Q: The target is an ankyrin repeat-containing protein from Dokdonia.

Target sequence: MNKFLSIFLFLCIVTTSNAQEFTKDMYLAFKNDNVSALKSHVDLTQTNECFDIKGNPYTLLAVSIKFKSTSIFNHLLSQEKIDLEKTCGGKSALQYAAKYGHLDMLKTLIKKGAITKATPNGRTALDYAKKYKQQEIIDYLSSIK

Starting minibinder: DYILDKLHDEFFRLNMEALEVPDSDQKRLKELLSEAKRFKNKAEEVRRRQGPSKEADKLIEQFKQLIKEIGIEIAKPPQ

Modelled complex:
């Protein structure tokens, strides 16, 4: 009886982490905007996974925006199953682009169909652009109503 | 929370820079990063619960000081 309970508890400790490990090699790939290096360390066909960065989960798309890794960003967007709205409990890709003032990335995301309306957390990319005083983003988002 | 969000961005960069520090030299750095995360999380919780408050401001200042210490620790030459 107790042995089966112990085995069951041991097997039930198989928790699927919500986030995969973000390694030094992945960091260097983003820092250097190196698509080939990134592909040697992560399966990009699973582009919507959350990666743990010191206890905070991010999608690879979000990381590419935070690092302004343009080649990696465009490569991730070329993946058929890319989910532009996926968050790991934080901001969407569009919201990150608005926060950081990355106009070209923001335009590309909108062209690919990213949602400009409020996310479930009640904020828009325009809200973040205003909060972080990203005037170029504010002007653009206001113009495409 | 503009100030807290800016400190979070600085903390993110420091966490990334910490990956370049050799593991053998990271004990102090890991302690500082862990403590900074605790103050960040507590400040966020208090701000959510109380809004602007003396308690939240105190936690944010502690987080800011830990960010500075982390930057100094990262800048140390390898041993």

A: Every structure and binding outcome here is computed, not measured.

Q: The first trial gives the binder phenylalanine in place of Tyr2, isoleucine in place of Phe12 and phenylalanine in place of Met16. On the target, Tyr2 touches Tyr132; Phe12 touches Ile53, Tyr58, Lys66 and Phe67; and Met16 touches Phe22, Tyr27, Ile53 and Phe67. What is the predicted effect on binding?

A: Negative. No reliable pose emerges, so the starting design remains the current lead. Reshaping two neighbouring hydrophobic side chains may spoil their fit, though no edit can be singled out.

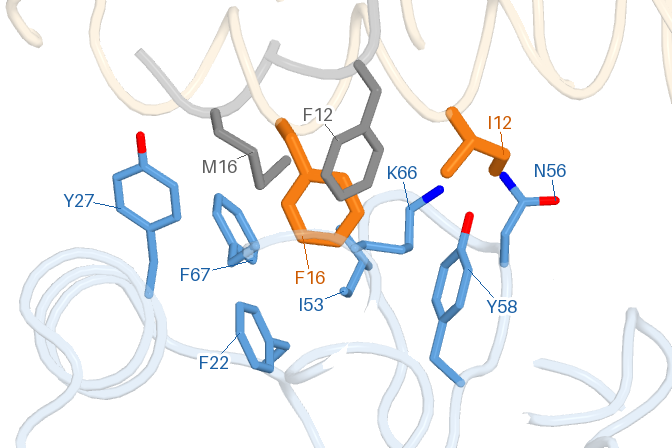
Phenylalanine in place of Met16 and isoleucine in place of Phe12, near target Tyr27 and Phe67, with old side chains gray, new ones orange and target residues blue. These views use one predicted model apiece and draw its polar contacts as dashes; the text follows the consensus of the predictions, so the two can differ.

Q: Next the binder takes glutamate in place of Tyr2, valine in place of Asp9 and threonine in place of Asn15. Asp9 forms a salt bridge with target Lys99 and a hydrogen bond with Tyr100, while Asn15 rests against target Lys54. Does this improve, impair or maintain binding?

A: It likely impairs it, and the edits are dropped. The binder's placement becomes uncertain. Valine cannot reproduce Asp9's polar bonds, which is one possible cause.

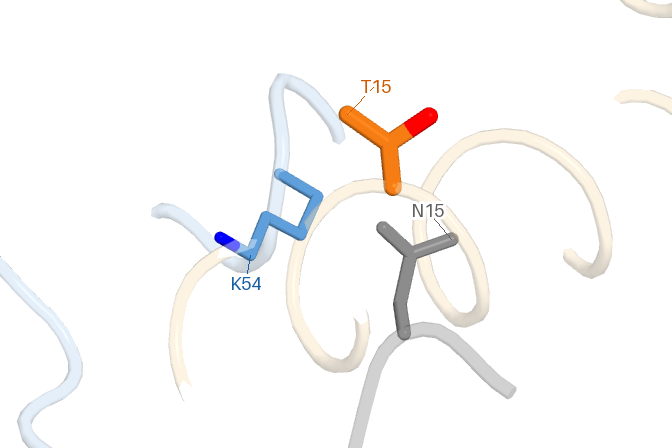
Threonine in place of Asn15 beside target Lys54, overlaid on the earlier pose.

Q: Take histidine in place of Phe12, arginine in place of Met16 and tryptophan in place of Glu20. The binder's Glu20 packs against and hydrogen-bonds to target Tyr27, and pairs with Lys31. Tell me what this does to affinity.

A: It lowers predicted affinity, so the current lead stands. There is no dependable pose, but histidine and arginine would bring polarity to a largely hydrophobic patch.

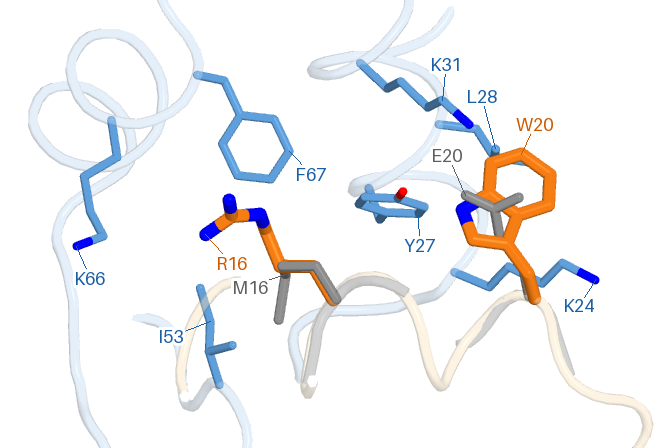
Tryptophan in place of Glu20 and arginine in place of Met16, overlaid on the earlier pose near target Tyr27, Lys31 and Phe67.

Q: What about glutamate in place of Asp9, phenylalanine in place of Met16 and alanine in place of Glu20? The originals meet target Lys99, the Phe22 patch and Lys31, respectively. A help, a hindrance or neither?

A: A predicted hindrance, and it is set aside. The complex is not modelled with confidence. Alanine gives up a salt bridge, and the longer acid or bulkier ring might fit poorly.

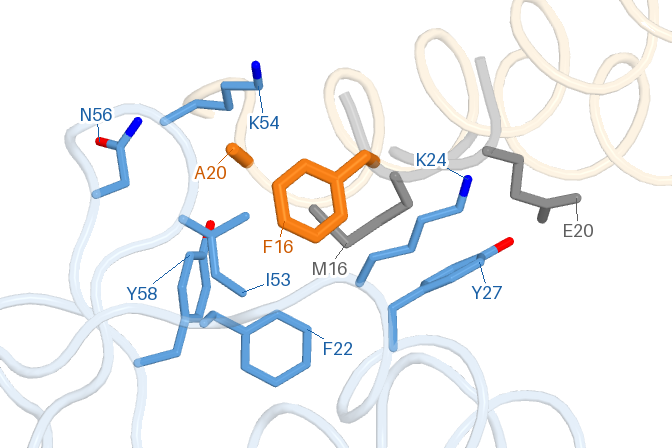
Phenylalanine in place of Met16 and alanine in place of Glu20, near target Phe22 and Tyr27.

Q: Now the binder gets glutamine in place of Asp9, proline in place of Phe12 and arginine in place of Lys40. The first two positions face target Lys99 and Tyr58, while Lys40, on the second helix, has no consistent contact. What is the net effect?

A: A net loss in predicted binding, so none is kept. No clear pose is found. Proline may disrupt the first helix, and glutamine removes the charge that pairs with target Lys99.

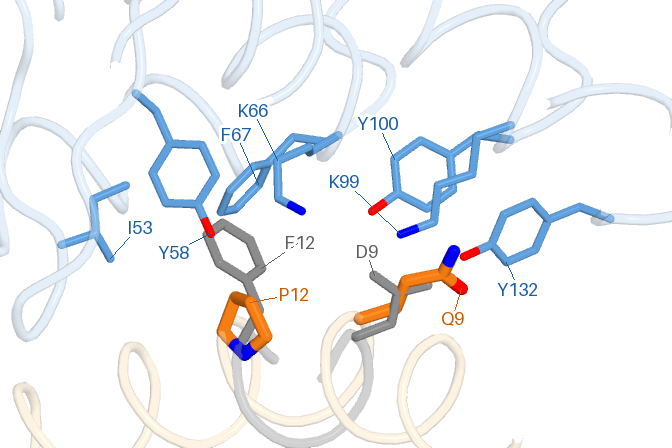
Proline in place of Phe12 and glutamine in place of Asp9, overlaid on the earlier pose near target Tyr58 and Lys99.

Q: Consider tryptophan in place of Tyr2, which sits at the start of the binder's first helix against target Tyr132. Is binding better, or not?

A: Far better, the prediction says, and this becomes the current lead. Trp2 contacts target Arg123, Tyr128, Lys131 and Tyr132. Its larger ring system probably covers more of these aromatic rings and long side chains. The binder's Asp5 also gains salt bridges to target Lys91 and Lys99, and its Lys40 hydrogen-bonds to Asn56, although Met16 loses touch with target Ile53.

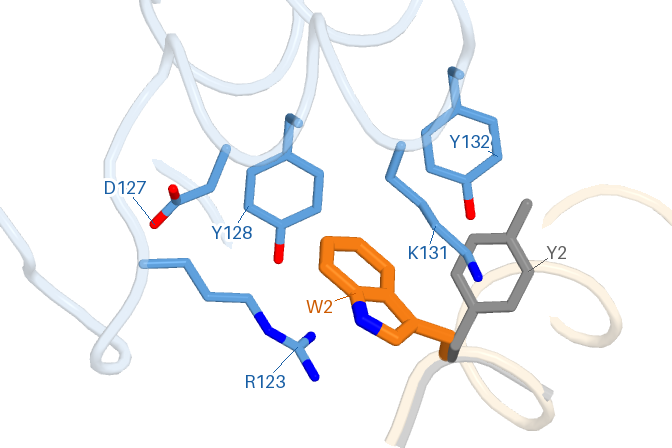
Tryptophan in place of Tyr2 among target Arg123, Tyr128, Lys131 and Tyr132, with the old binder overlaid on the new pose.

Q: The next trial has methionine in place of Phe12, proline in place of Met16 and aspartate in place of Glu20. These line the binder's first helix, facing target Tyr58, Phe67 and Tyr27. What is the predicted effect?

A: Strongly negative, so the current lead is unchanged. No trustworthy pose remains. Proline could kink the helix, methionine lacks the aromatic face, and aspartate may fall short of target Lys31.

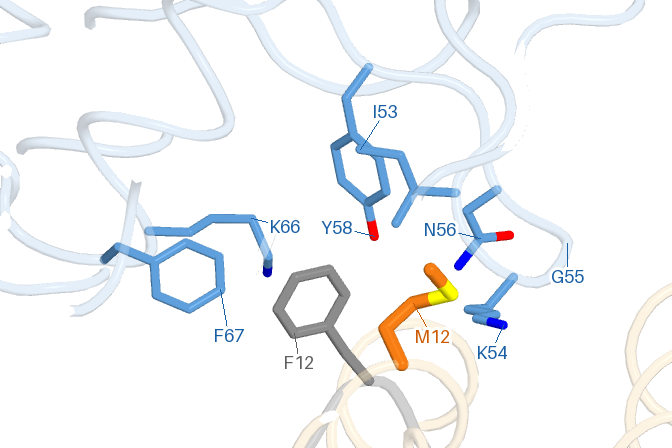
Methionine in place of Phe12, overlaid on the earlier pose near target Ile53, Tyr58 and Phe67.

Q: Suppose the binder has asparagine in place of Asp5, isoleucine in place of Phe11 and arginine in place of Lys37. Asp5 bonds to target Lys91, Lys99 and Tyr132, Phe11 grazes Lys54, and Lys37 lies against Gly55. What is your estimate for binding?

A: It is likely much impaired, and the edits are discarded. The pose is uncertain. Removing the charge between two target lysines is a plausible cause, but that edit is not tested alone.

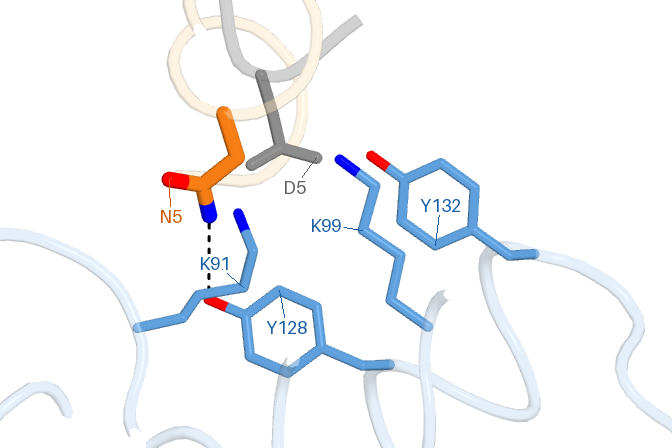
Asparagine in place of Asp5, near target Lys91, Lys99 and Tyr132.

Q: The binder's Leu19 leans on target Tyr27. What does asparagine in place of Leu19 do to affinity?

A: It lowers predicted affinity, so leucine stays. Asn19 still touches Tyr27 and adds a backbone hydrogen bond with target Lys24. That apparently does not repay the loss of a hydrophobic side chain beside an aromatic ring.

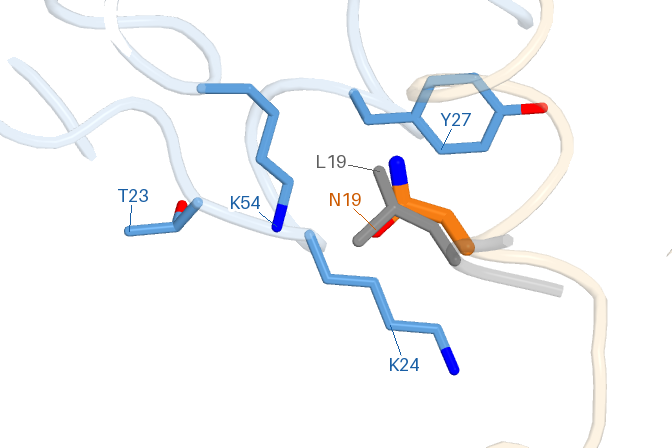
Asparagine in place of Leu19, near target Lys24 and Tyr27.

Q: Give me your verdict on tyrosine in place of Phe11, phenylalanine in place of Glu20 and glutamine in place of Glu44. On the target, Phe11 only brushes Lys54, Glu20 bonds to Tyr27 and Lys31, and Glu44 just reaches Asn56.

A: A predicted help, and all three enter the current lead. Tyr11 packs against target Lys54 and hydrogen-bonds to its backbone, presumably through the added hydroxyl. Phe20 trades polar bonds for packing against target Lys24, Tyr27 and Leu28, while Gln44 makes no lasting contact. On the binder's third helix, Lys58 and Gln62 gain hydrogen bonds around target Gly55 and Asn56, though Lys40 loses its own. The credit cannot be divided among the edits.

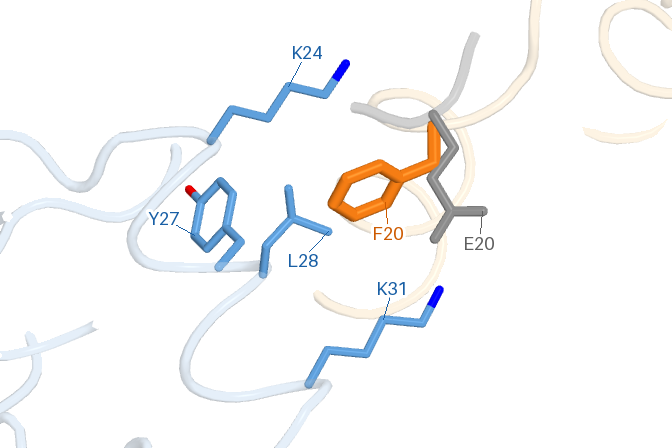
Phenylalanine in place of Glu20, near target Lys24, Tyr27, Leu28 and Lys31.

Q: Now take tyrosine in place of Trp2, glutamate in place of Asp25 and glutamate in place of Arg49. Trp2 sits in the target's Tyr128 and Tyr132 patch, and the other two have no regular contact. What is the net effect?

A: A large net loss in predicted binding, with no convincing pose, so the current lead holds. Giving up tryptophan is the likeliest cause, since it helps so much on its own, though the other edits may contribute.

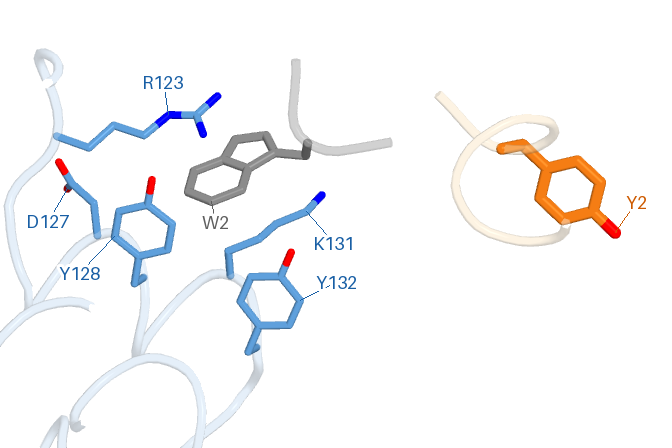
Tyrosine in place of Trp2, overlaid on the earlier pose near target Arg123, Tyr128 and Tyr132.

Q: Another trial puts tryptophan in place of Phe12 and glutamate in place of Phe20. On the target, Phe12 lies against Ile53, Tyr58, Lys66 and Phe67, and Phe20 against Lys24, Tyr27 and Leu28. Is binding better?

A: Better, yes, as modelled, and both join the current lead. Trp12 keeps the same neighbours and may fill the space more fully. The restored Glu20 regains its bonds to target Tyr27 and Lys31. The binder's Met16 and Leu19 also reach target Phe22, although salt bridges to target Lys66 and Lys54 are lost. Either edit, or both, could account for the gain.

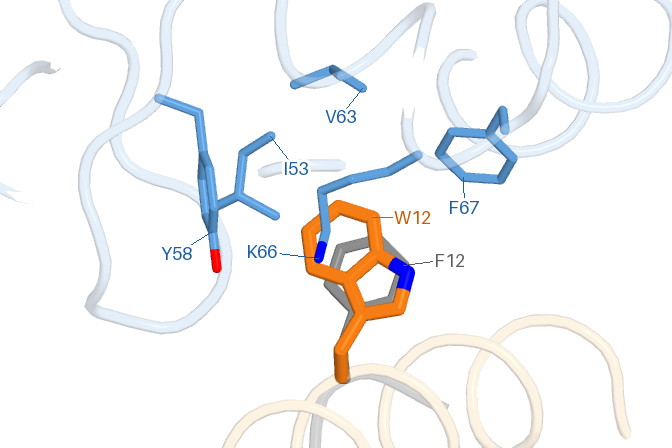
Tryptophan in place of Phe12, among target Ile53, Tyr58, Val63, Lys66 and Phe67.

Q: The binder's Tyr11 and Asn15 both touch target Lys54, and Tyr11 bonds to its backbone. What is the predicted effect of leucine in place of Tyr11 with lysine in place of Asn15?

A: Negative, and neither is kept. Leu11 makes no consistent contact, while Lys15 packs against Lys54 and takes over the backbone bond. Losing the ring, or setting one positive charge beside another, may be the cost.

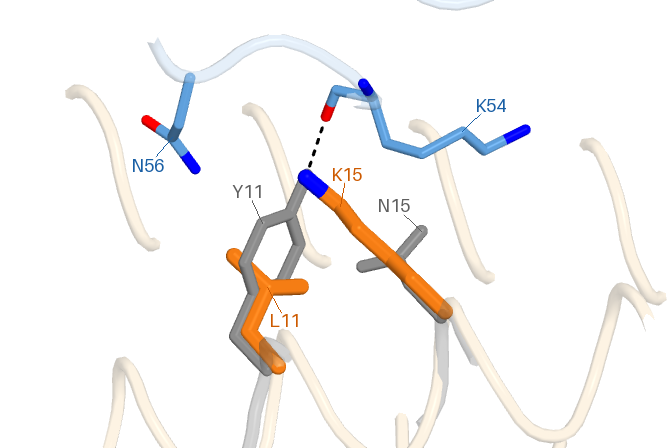
Lysine in place of Asn15 and leucine in place of Tyr11, near target Lys54 and Asn56.

Q: At the binder's tip, Asp1 makes slight contact with target Arg123. Does tryptophan in place of Asp1 improve, impair or maintain binding?

A: It likely impairs it, so aspartate stays. Trp1 packs against target Arg123, Tyr128 and Lys131, while the binder's Gln62 loses its bond to target Gly55. The added packing does not explain the decline. Perhaps an acid better suits these positively charged surroundings.

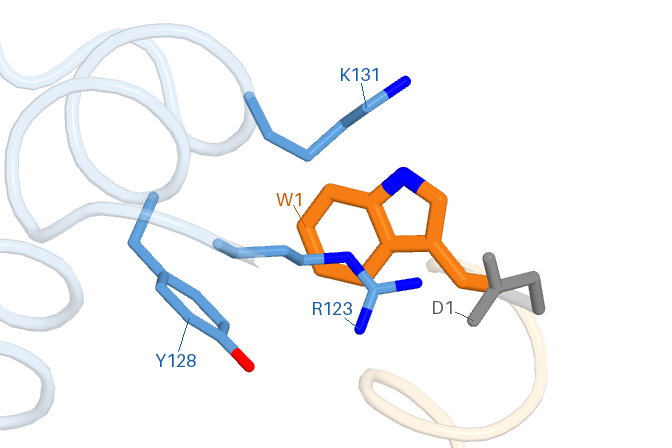
Tryptophan in place of Asp1, near target Arg123, Tyr128 and Lys131.

Q: The binder's Met16 nestles against target Phe22, Tyr27 and Phe67. What does leucine in place of Met16 do to affinity?

A: It lowers predicted affinity sharply, so methionine stays. Leu16 touches the same residues, and the binder's Trp12 even gains a hydrogen bond to target Tyr58. However, Tyr11 loses its hold on target Lys54, and Leu19 leaves target Phe22. Slender, flexible methionine may fit among the rings in a way branched leucine cannot, letting the rest of the helix settle.

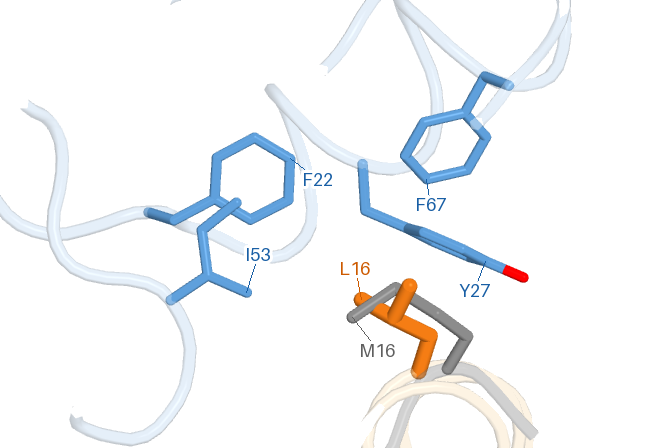
Leucine in place of Met16, near target Phe22, Tyr27, Ile53 and Phe67.

Q: The binder's Leu19 now touches target Phe22 and Lys54. Is phenylalanine in place of Leu19 a help, a hindrance or neither?

A: Neither, really. Predicted binding is about the same, and the current lead keeps leucine. Phe19 adds contact with target Thr23, Lys24 and Tyr27, including a backbone hydrogen bond with Lys24. Either hydrophobic side chain seems sufficient here.

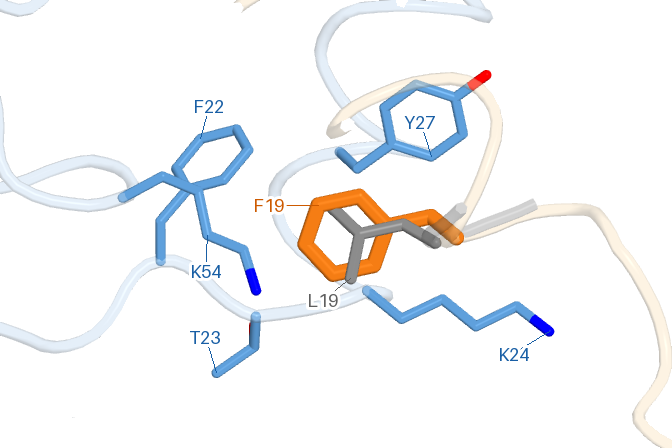
Phenylalanine in place of Leu19, near target Phe22, Thr23, Lys24, Tyr27 and Lys54.

Q: Which design is best overall?

A: The one with tryptophan in place of Tyr2, tyrosine in place of Phe11, tryptophan in place of Phe12 and glutamine in place of Glu44. It is predicted to bind far better than the start, with a confidently modelled interface.

Its sequence: DWILDKLHDEYWRLNMEALEVPDSDQKRLKELLSEAKRFKNKAQEVRRRQGPSKEADKLIEQFKQLIKEIGIEIAKPPQ

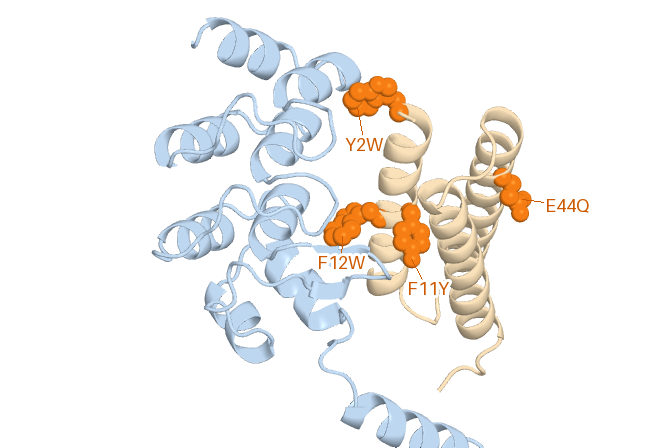
The whole final complex, with the target pale blue, the binder pale orange and side chains that differ from the start as orange spheres.

Q: What does this target want from a binder?

A: The predictions favor an interface carried mainly by the first helix. The clearest preferences are tryptophan at binder position 2, against target Tyr128 and Tyr132, and methionine at 16, among target Phe22, Tyr27 and Phe67. Position 19 suits a hydrophobic residue, either leucine or phenylalanine.

With support only from combined edits, they also favor a large aromatic at 12 and tyrosine at 11 beside target Lys54. Aspartates at 5 and 9 pair with the target's Lys91 and Lys99 patch, and glutamate at 20 pairs with Lys31, though phenylalanine is tolerated there. The binder's Lys58 and Gln62 add hydrogen bonds around target Gly55 and Asn56.

They argue against leucine at 16, asparagine at 19 and tryptophan at 1 and, less directly, against prolines in the first helix or neutralizing Asp5 and Asp9. Extra contacts alone do not ensure better predicted binding.